A tyrosine on a β-strand, with nonpolar and charged side chains for neighbors, marks this site on the small ribosomal subunit protein bS6 from Spirochaetaceae. The binder is a nanobody. All structures and binding effects here are computed, not measured, and may be mistaken.

Target sequence: MRTYEAACVFKAEEEKYQASREEVLKVLKELGAESIKEHDMAVRTLAYQIEGELQAHYLVFEFKMDPASAHQIEDRVKYFDDLLRILVTRQDD

Starting nanobody: DVQLQASGGGSVQAGGSLRLSCVASQNNAFRDRAGWYRQVPGSQRERVALILFDMIDYAGSVEGRFTISRDNAKNSIYLQMNNLKPEDSAVYYCRAGLRRAYWGQGTQVTVSS

Backbone model:
């Protein structure tokens, strides 16, 4: 088990944000994430449009997961229409 | 592995300014995530400034006084610190965020009354 962060950029519309947040959280749980924490960074105006969006909701998940499973996160969520960007970073050495 | 080299710390009187620099050994180390953190002995490291994709965020205690910037041509990030206060005294660490988090070695900032 290692400590990871998944930095997510969601569409800003509240219902889309909540639904896509729930979908990502479900994937994390299915992959065995433990000790999940959320750092809500709120809706922000984008310097550049992302897929036609001028605003986005930024959220960072922090969790523990097996490295092999963590490598699957981005592939599992790549077709979520309301998730604009994701970056999974291992935090511990 | 990415190596981060932080510099620019020092001693100043309250109200002074300092500019921290952090250079990375690899291109694009700061592309998606970069930040400055600080730590006083006995406390947890706290986030001071963050670049996440194109979004910039500051701790409330430094907003309006500190400015993070990124120079991709030099593989560097900077922290301009203005109107420094004694409570800003800490070791400052830079951070890059690729597949793994990388940390600089730290640079001491000391602000005297």
């Amino acid at each position: 088990m290692r400590t990871y962060e998944a930095a997510c950029v969601f569409k800003a519309e509240e219902e889309k944000y909540q639904a896509s947040r729930e979908e990502v959280l479900k994937v994390l749980k299915e992959l065995g994430a433990e000790s999940i924490k959320e750092h809500d960074m709120a809706v922000r105006t984008l310097a550049y449009q992302i897929e036609g969006e001028l605003q986005a909701h930024y959220l960072v998940f922090e969790f523990k997961m097996d490295p092999a499973s963590a490598h699957q996160i981005e592939d599992r969520v790549k077709y979520f229409d309301d998730l604009l960007r994701i970056l999974v970073t291992r935090q511990d050495d | 592995d990415v190596q981060l080299q932080a510099s620019g710390g020092g001693s100043v009187q309250a109200g002074g300014s300092l500019r921290l620099s952090c250079v990375a050994s690899q291109n694009n180390a700061f592309r998606d995530r970069a930040g400055w953190y600080r730590q006083v002995p006995g406390s947890q490291r706290e986030r001071v400034a963050l670049i996440l994709f194109d979004m910039i965020d500051y701790a409330g205690s430094v907003e309006g006084r500190f400015t993070i910037s990124r120079d991709n041509a030099k593989n560097s990030i900077y922290l301009q610190m203005n109107n420094l206060k004694p409570e800003d005294s800490a070791v400052y660490y830079c951070r890059a965020g690729l597949r793994r988090a990388y940390w600089g070695q730290g640079t001491q900032v000391t602000v005297s009354s």

Numbering runs sequentially along each chain, not by an antibody scheme. Mutations are always in the nanobody, and each candidate is compared with the parent sequence, the best design up to that point.

## Candidate 1

What does L50P + L52M do? In CDR2, L50 rests against target M41, and L52 against target A7 and Y58.

Prediction: The calculation strongly disfavors the pair and finds no reliable binding mode. Proline may distort the backbone, or methionine may fit poorly; the two effects cannot be separated.

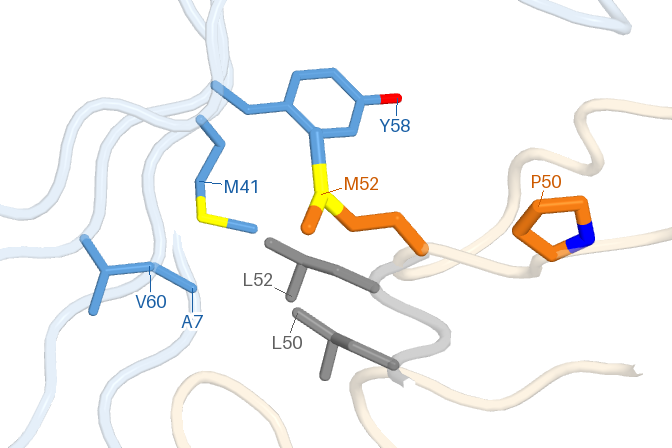
L50P + L52M near target A7, M41 and Y58, with old side chains gray, new ones orange and target residues blue. Dashes in these pictures mark polar contacts in a single prediction; the text goes by what most predictions agree on, which may be fewer bonds.

## Candidate 2

How does L52Y + I56E fare? L52 contacts target A7 and Y58, while the backbone of I56 hydrogen-bonds to target R44.

Prediction: It is heavily disfavored, and the nanobody's placement becomes uncertain. Tyrosine may be too large for the leucine's space, though the added charge could contribute.

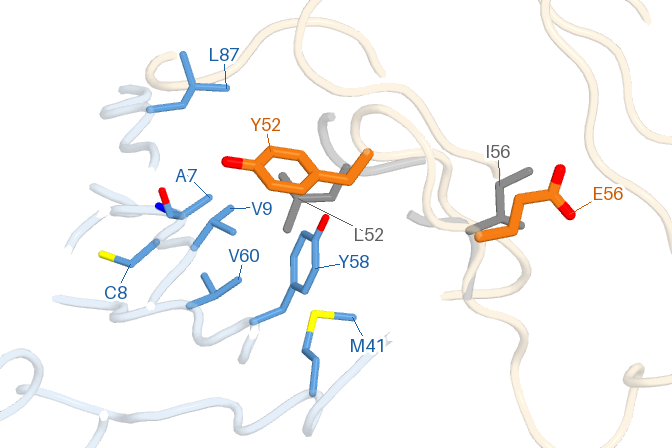
L52Y + I56E laid onto the parent's pose, near target A7, V9, M41 and Y58.

## Candidate 3

What follows from the charge reversal D57R? D57 in CDR2 touches target M41 and forms a salt bridge with target R44.

Prediction: This mutation alone is strongly disfavored, leaving no dependable model of the complex. Arginine probably turns attraction to R44 into repulsion.

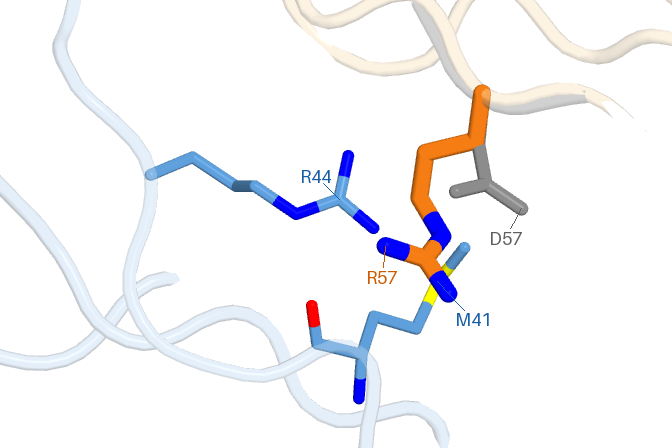
D57R laid onto the parent's pose, beside target M41 and R44.

## Candidate 4

What about L52F + D57G? The leucine sits against target A7 and Y58, and the aspartate pairs with target R44.

Prediction: The calculation disfavors it by a wide margin and cannot place it with confidence. Glycine cannot make the salt bridge, and phenylalanine may crowd its neighbors. Either could be responsible.

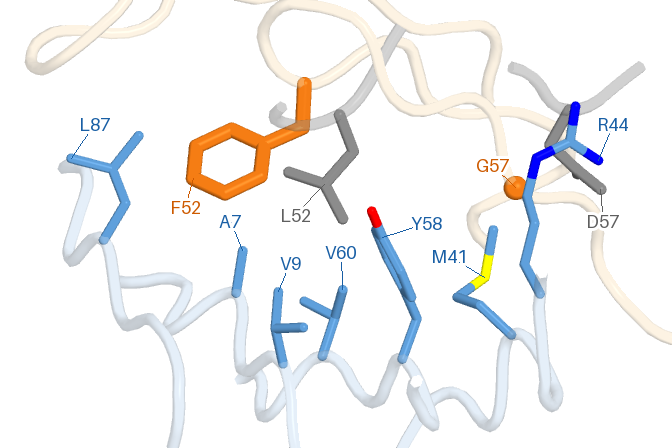
L52F + D57G near target A7, M41, R44 and Y58.

## Candidate 5

Does I56Q change anything? I56 meets target R44 through a backbone hydrogen bond.

Prediction: It is neither favored nor disfavored, so the parent sequence stays. Q56 makes the same bond, which needs no particular side chain.

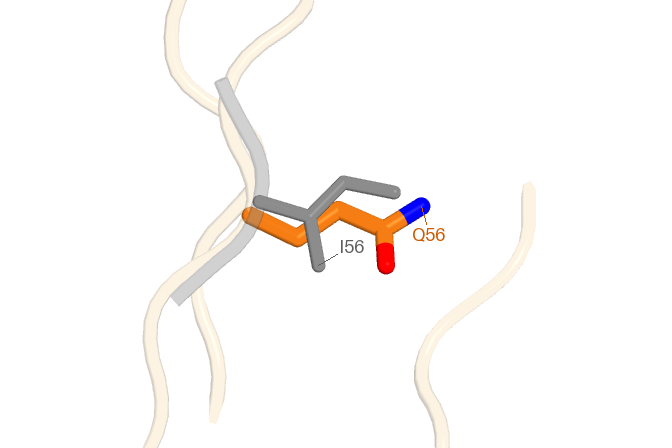
I56Q, with no target residue close enough to be drawn.

## Candidate 6

How do the aromatics of L50F + I56W compare? L50 leans on target M41, and the I56 backbone bonds to target R44.

Prediction: The calculation disfavors them. F50 still contacts M41, and nanobody R47 gains a salt bridge with target E5, but W56 only grazes R44. The added bulk may shift CDR2 enough to break the backbone bond.

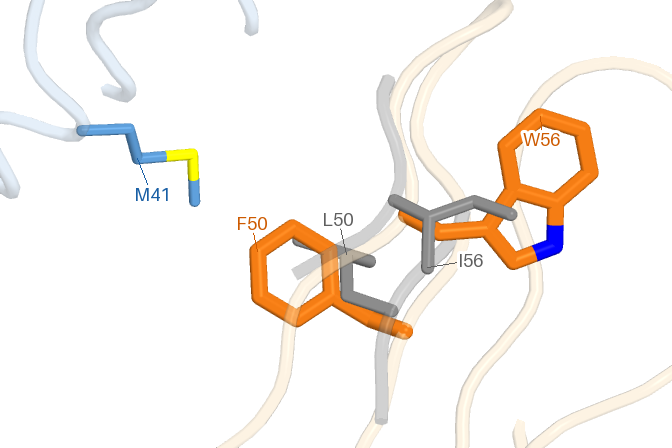
L50F + I56W with target M41.

## Candidate 7

What happens with F53L + L98V? F53 in CDR2 covers target V9, R85 and L87, and the backbone of L98 in CDR3 bonds to target T89.

Prediction: This pair is disfavored. V98 keeps its bond and touches L87. L53 holds L87 and gains a backbone bond to target Y58, but no longer reaches V9 or R85. Nanobody L52 and R100 also lose packing. Reduced coverage by the smaller residue at 53 is a plausible cause.

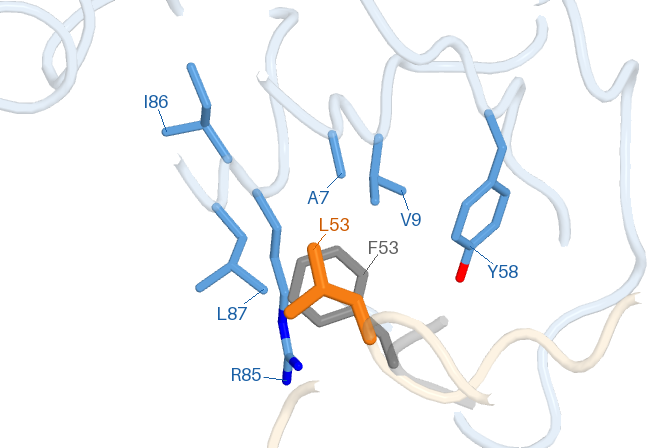
F53L near target V9, Y58, R85 and L87.

## Candidate 8

What is the effect of D54S? D54 in CDR2 makes only faint contact with target A47 and Y48.

Prediction: The calculation favors it, and it becomes the parent sequence. S54 nestles against target L46, Y48 and I50 and hydrogen-bonds to the backbone of A47 and Y48. Nanobody L52 gains a backbone bond to target Y58, although L50 leaves target M41. A small, neutral hydroxyl probably enters this loop more easily than a carboxylate, which is costly to strip of water.

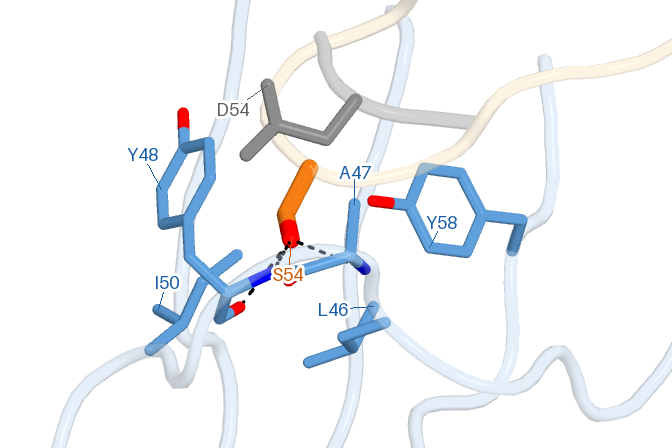
D54S beside target L46, A47, Y48, I50 and Y58.

## Candidate 9

Where does L52S + S54T lead? L52 contacts target A7 and Y58, and S54 lies in the target loop from L46 to I50.

Prediction: It is sharply disfavored, with no trustworthy docked structure. Serine at 52 gives up nonpolar surface, and threonine's extra methyl may crowd the loop, but neither is tested alone.

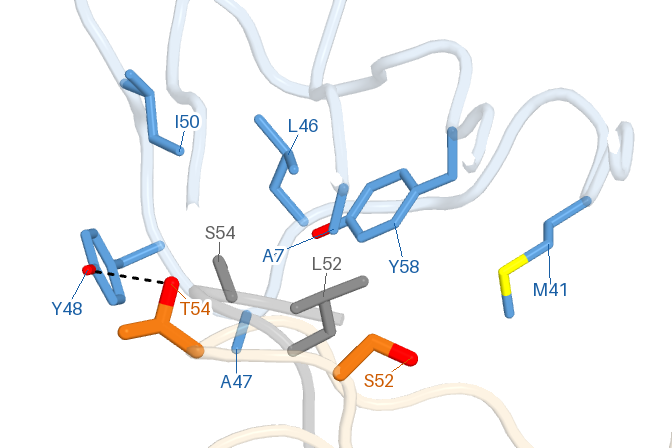
L52S + S54T near target A7, A47, Y48 and Y58.

## Candidate 10

What does L52Q do by itself? L52 packs against target A7 and Y58 and bonds to Y58 through its backbone.

Prediction: Glutamine is disfavored. It still touches both residues but loses the backbone bond. Nanobody F53 now meets A7 and Y58, while S54 loses much of its hold on the target loop. A polar amide probably suits this nonpolar spot poorly, unsettling the neighbors.

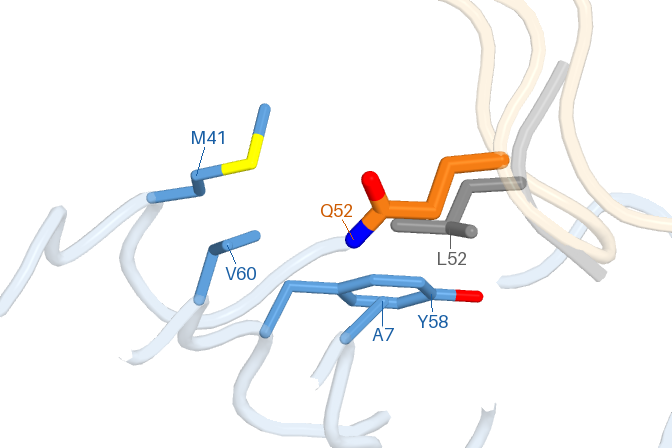
L52Q near target A7, M41, Y58 and V60.

## Candidate 11

How does CDR3 respond to G97D + R99S? G97 hardly meets target L87 and T89, and R99 bonds to target R90 backbone to backbone.

Prediction: The pair is favored by the calculation and carried forward. D97 packs against T89 and hydrogen-bonds to it, despite lying near the like-charged target E5. S99 keeps the R90 bond, while L98 loses its bond to T89. The gain could come from the new side chain at 97 or from removing a positive charge near R90.

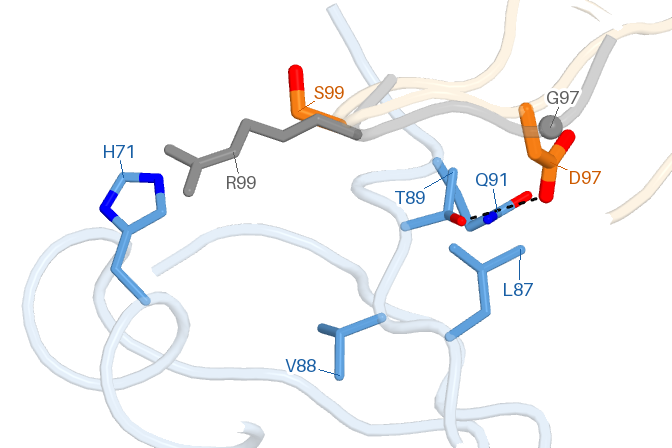
G97D + R99S near target L87, V88, T89 and Q91.

## Candidate 12

What comes of D57E + S99K? D57 forms the salt bridge with target R44, and the S99 backbone pairs with target R90.

Prediction: The calculation shows no real preference, and the parent sequence stands. Both interactions persist, and L98 regains its bond to target T89. Position 57 seems to accept either acid, and position 99 appears to work mainly through its backbone.

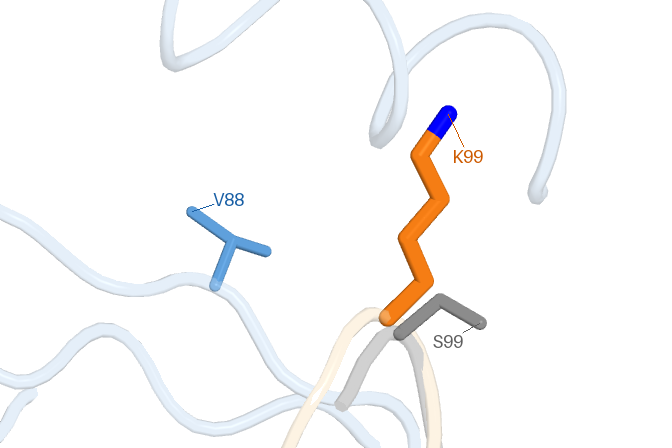
S99K near target V88.

## Candidate 13

What about R33S + L98T? R33 in CDR1 forms a salt bridge with target E5, and L98 now only brushes target L87, V88 and T89.

Prediction: This combination is favored and becomes the parent sequence. S33 gives up the salt bridge, but the T98 backbone bonds to T89, and nanobody M55 gains a backbone bond to target Y58. D97 moves clear of E5 and loses its hydrogen bond to T89. Shorter side chains may let the backbones sit closer, though neither mutation can be credited alone.

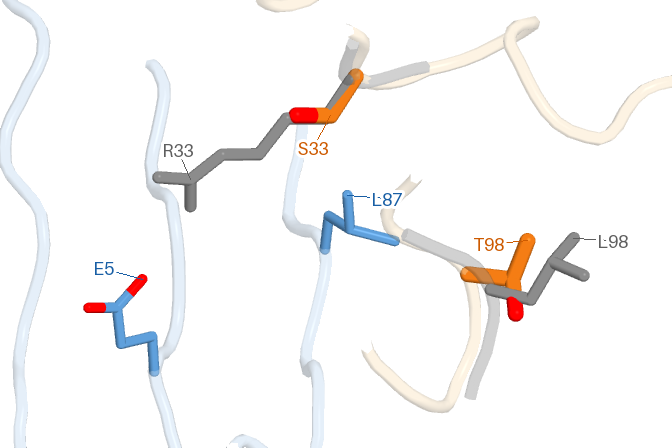
R33S + L98T with target E5 and L87.

## Candidate 14

What does S54D do in this setting? S54 packs against target L46, Y48 and I50 and hydrogen-bonds to target A47, Y48 and Y58.

Prediction: Restoring aspartate is disfavored. D54 retains only the backbone bond with A47 and contact with I50, and nanobody L52 and M55 lose their bonds to Y58. This suggests that serine helps seat the surrounding stretch of CDR2.

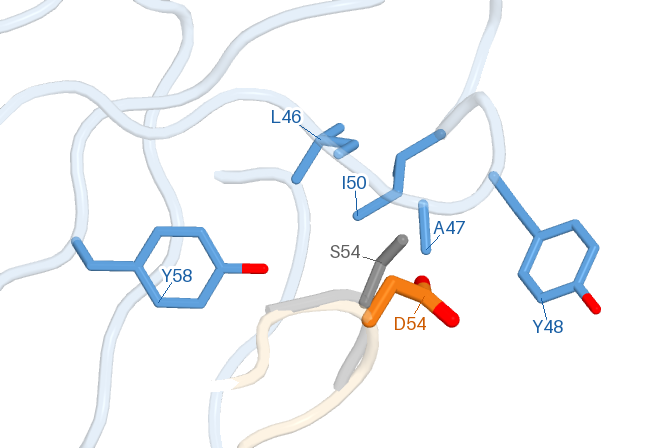
S54D beside target L46, A47, Y48, I50 and Y58.

## Candidate 15

How does S54M + D57E compare? S54 bonds to the backbone of target A47 and Y48, and D57 pairs with target R44.

Prediction: The calculation disfavors this candidate. E57 keeps the salt bridge, and M54 keeps the loop packing and the backbone bond with A47, but the side-chain hydrogen bonds and the bond to target Y58 disappear. Since D57E was tolerated in candidate 12, the missing hydroxyl is the likelier cause.

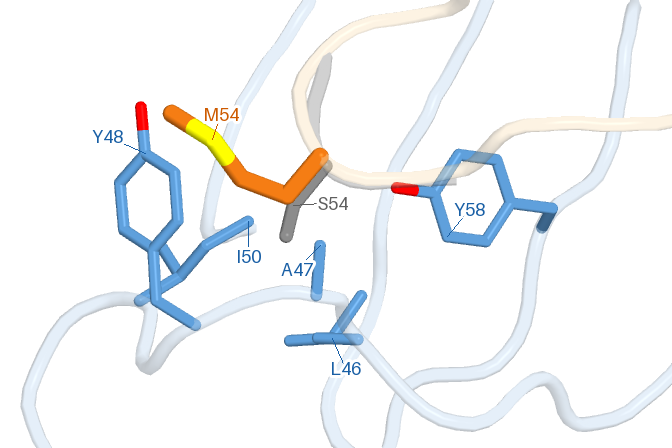
S54M beside target L46, A47, Y48, I50 and Y58.

## Candidate 16

What results from F53W + S54D? F53 lies across target V9, R85, I86 and L87, and S54 occupies the loop around target A47.

Prediction: The pair is disfavored. W53 keeps those contacts and adds target A7, but D54 scarcely reaches the loop, and nanobody L52 and M55 lose their bonds to target Y58. S54D is disfavored by itself, so tryptophan's own effect remains unclear.

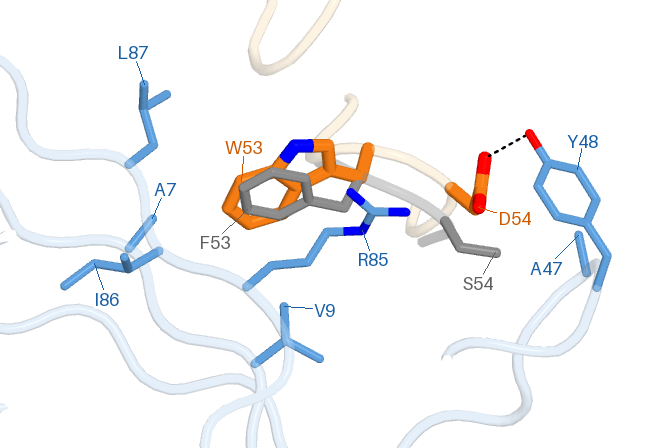
F53W + S54D near target V9, A47, Y48, R85 and L87.

## Candidate 17

What does L52I + D97R bring? L52 contacts target A7 and Y58, and D97 rests on target T89.

Prediction: It is disfavored by the calculation. I52 preserves leucine's contacts, and R97 keeps T89 while adding a salt bridge with target E5. Nanobody S54 loses its bond to Y58, but otherwise the contacts do little to explain the result.

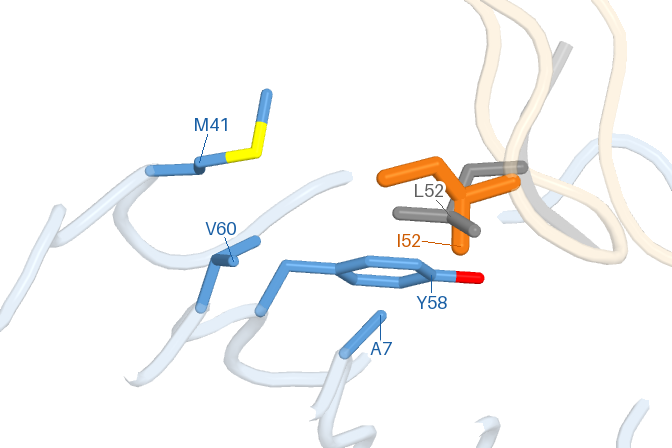
L52I near target A7, M41, Y58 and V60.

## Candidate 18

Does R100I matter? R100 in CDR3 packs against target R90, bringing like charges together.

Prediction: The calculation is indifferent, and the parent sequence is kept. I100 maintains the packing without the charge, so the repulsion probably costs little.

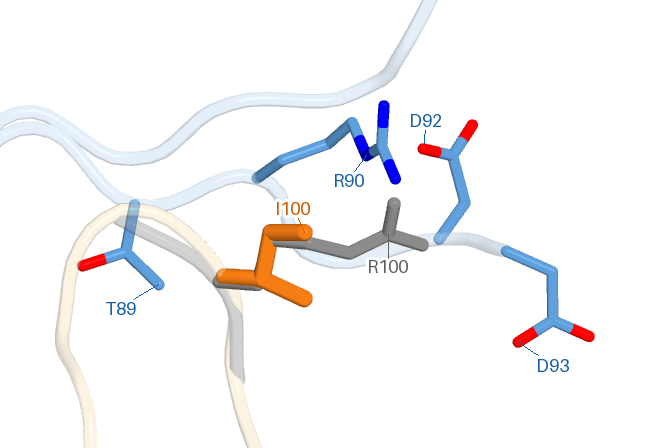
R100I near target T89, R90, D92 and D93.

## The resulting design

The best design is candidate 13, which carries R33S + D54S + G97D + L98T + R99S. The calculation strongly favors it over the starting nanobody and models its interface with confidence.

Final sequence: DVQLQASGGGSVQAGGSLRLSCVASQNNAFRDSAGWYRQVPGSQRERVALILFSMIDYAGSVEGRFTISRDNAKNSIYLQMNNLKPEDSAVYYCRADTSRAYWGQGTQVTVSS

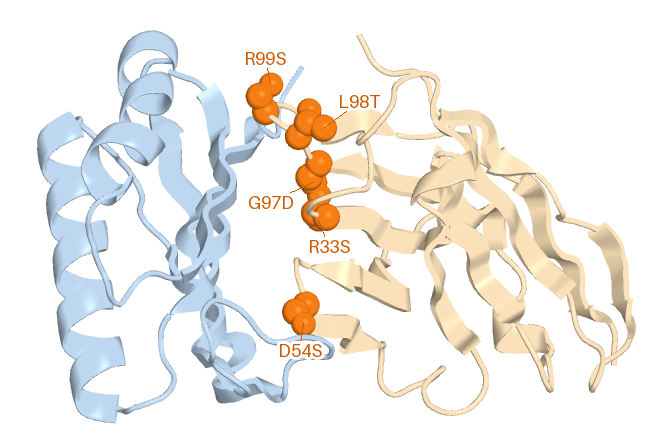
The final complex, with the target pale blue, the nanobody pale orange and side chains that differ from the start as orange spheres.

## What this target wants

The predictions favor an interface built around CDR2. Position 52 suits leucine against target A7 and Y58, and position 53 an aromatic ring over target V9 and R85 to L87. Position 54 favors serine, small enough to enter the target loop and able to bond to the backbone of A47 and Y48. M55 lies against target M41, R44 and Y58 but was never varied. Position 57 calls for an acid facing target R44.

CDR3 runs along target T89 to Q91, largely through backbone hydrogen bonds. The favored combinations include D97 and T98, while positions 99 and 100 tolerate quite different side chains.

The predictions argue against a positive charge at 57, aspartate or methionine at 54, and replacing the leucine at 52, although only glutamine was tried there alone. They also give little reason to pursue a salt bridge with target E5: the candidates that gain one are disfavored, and the best design does without it.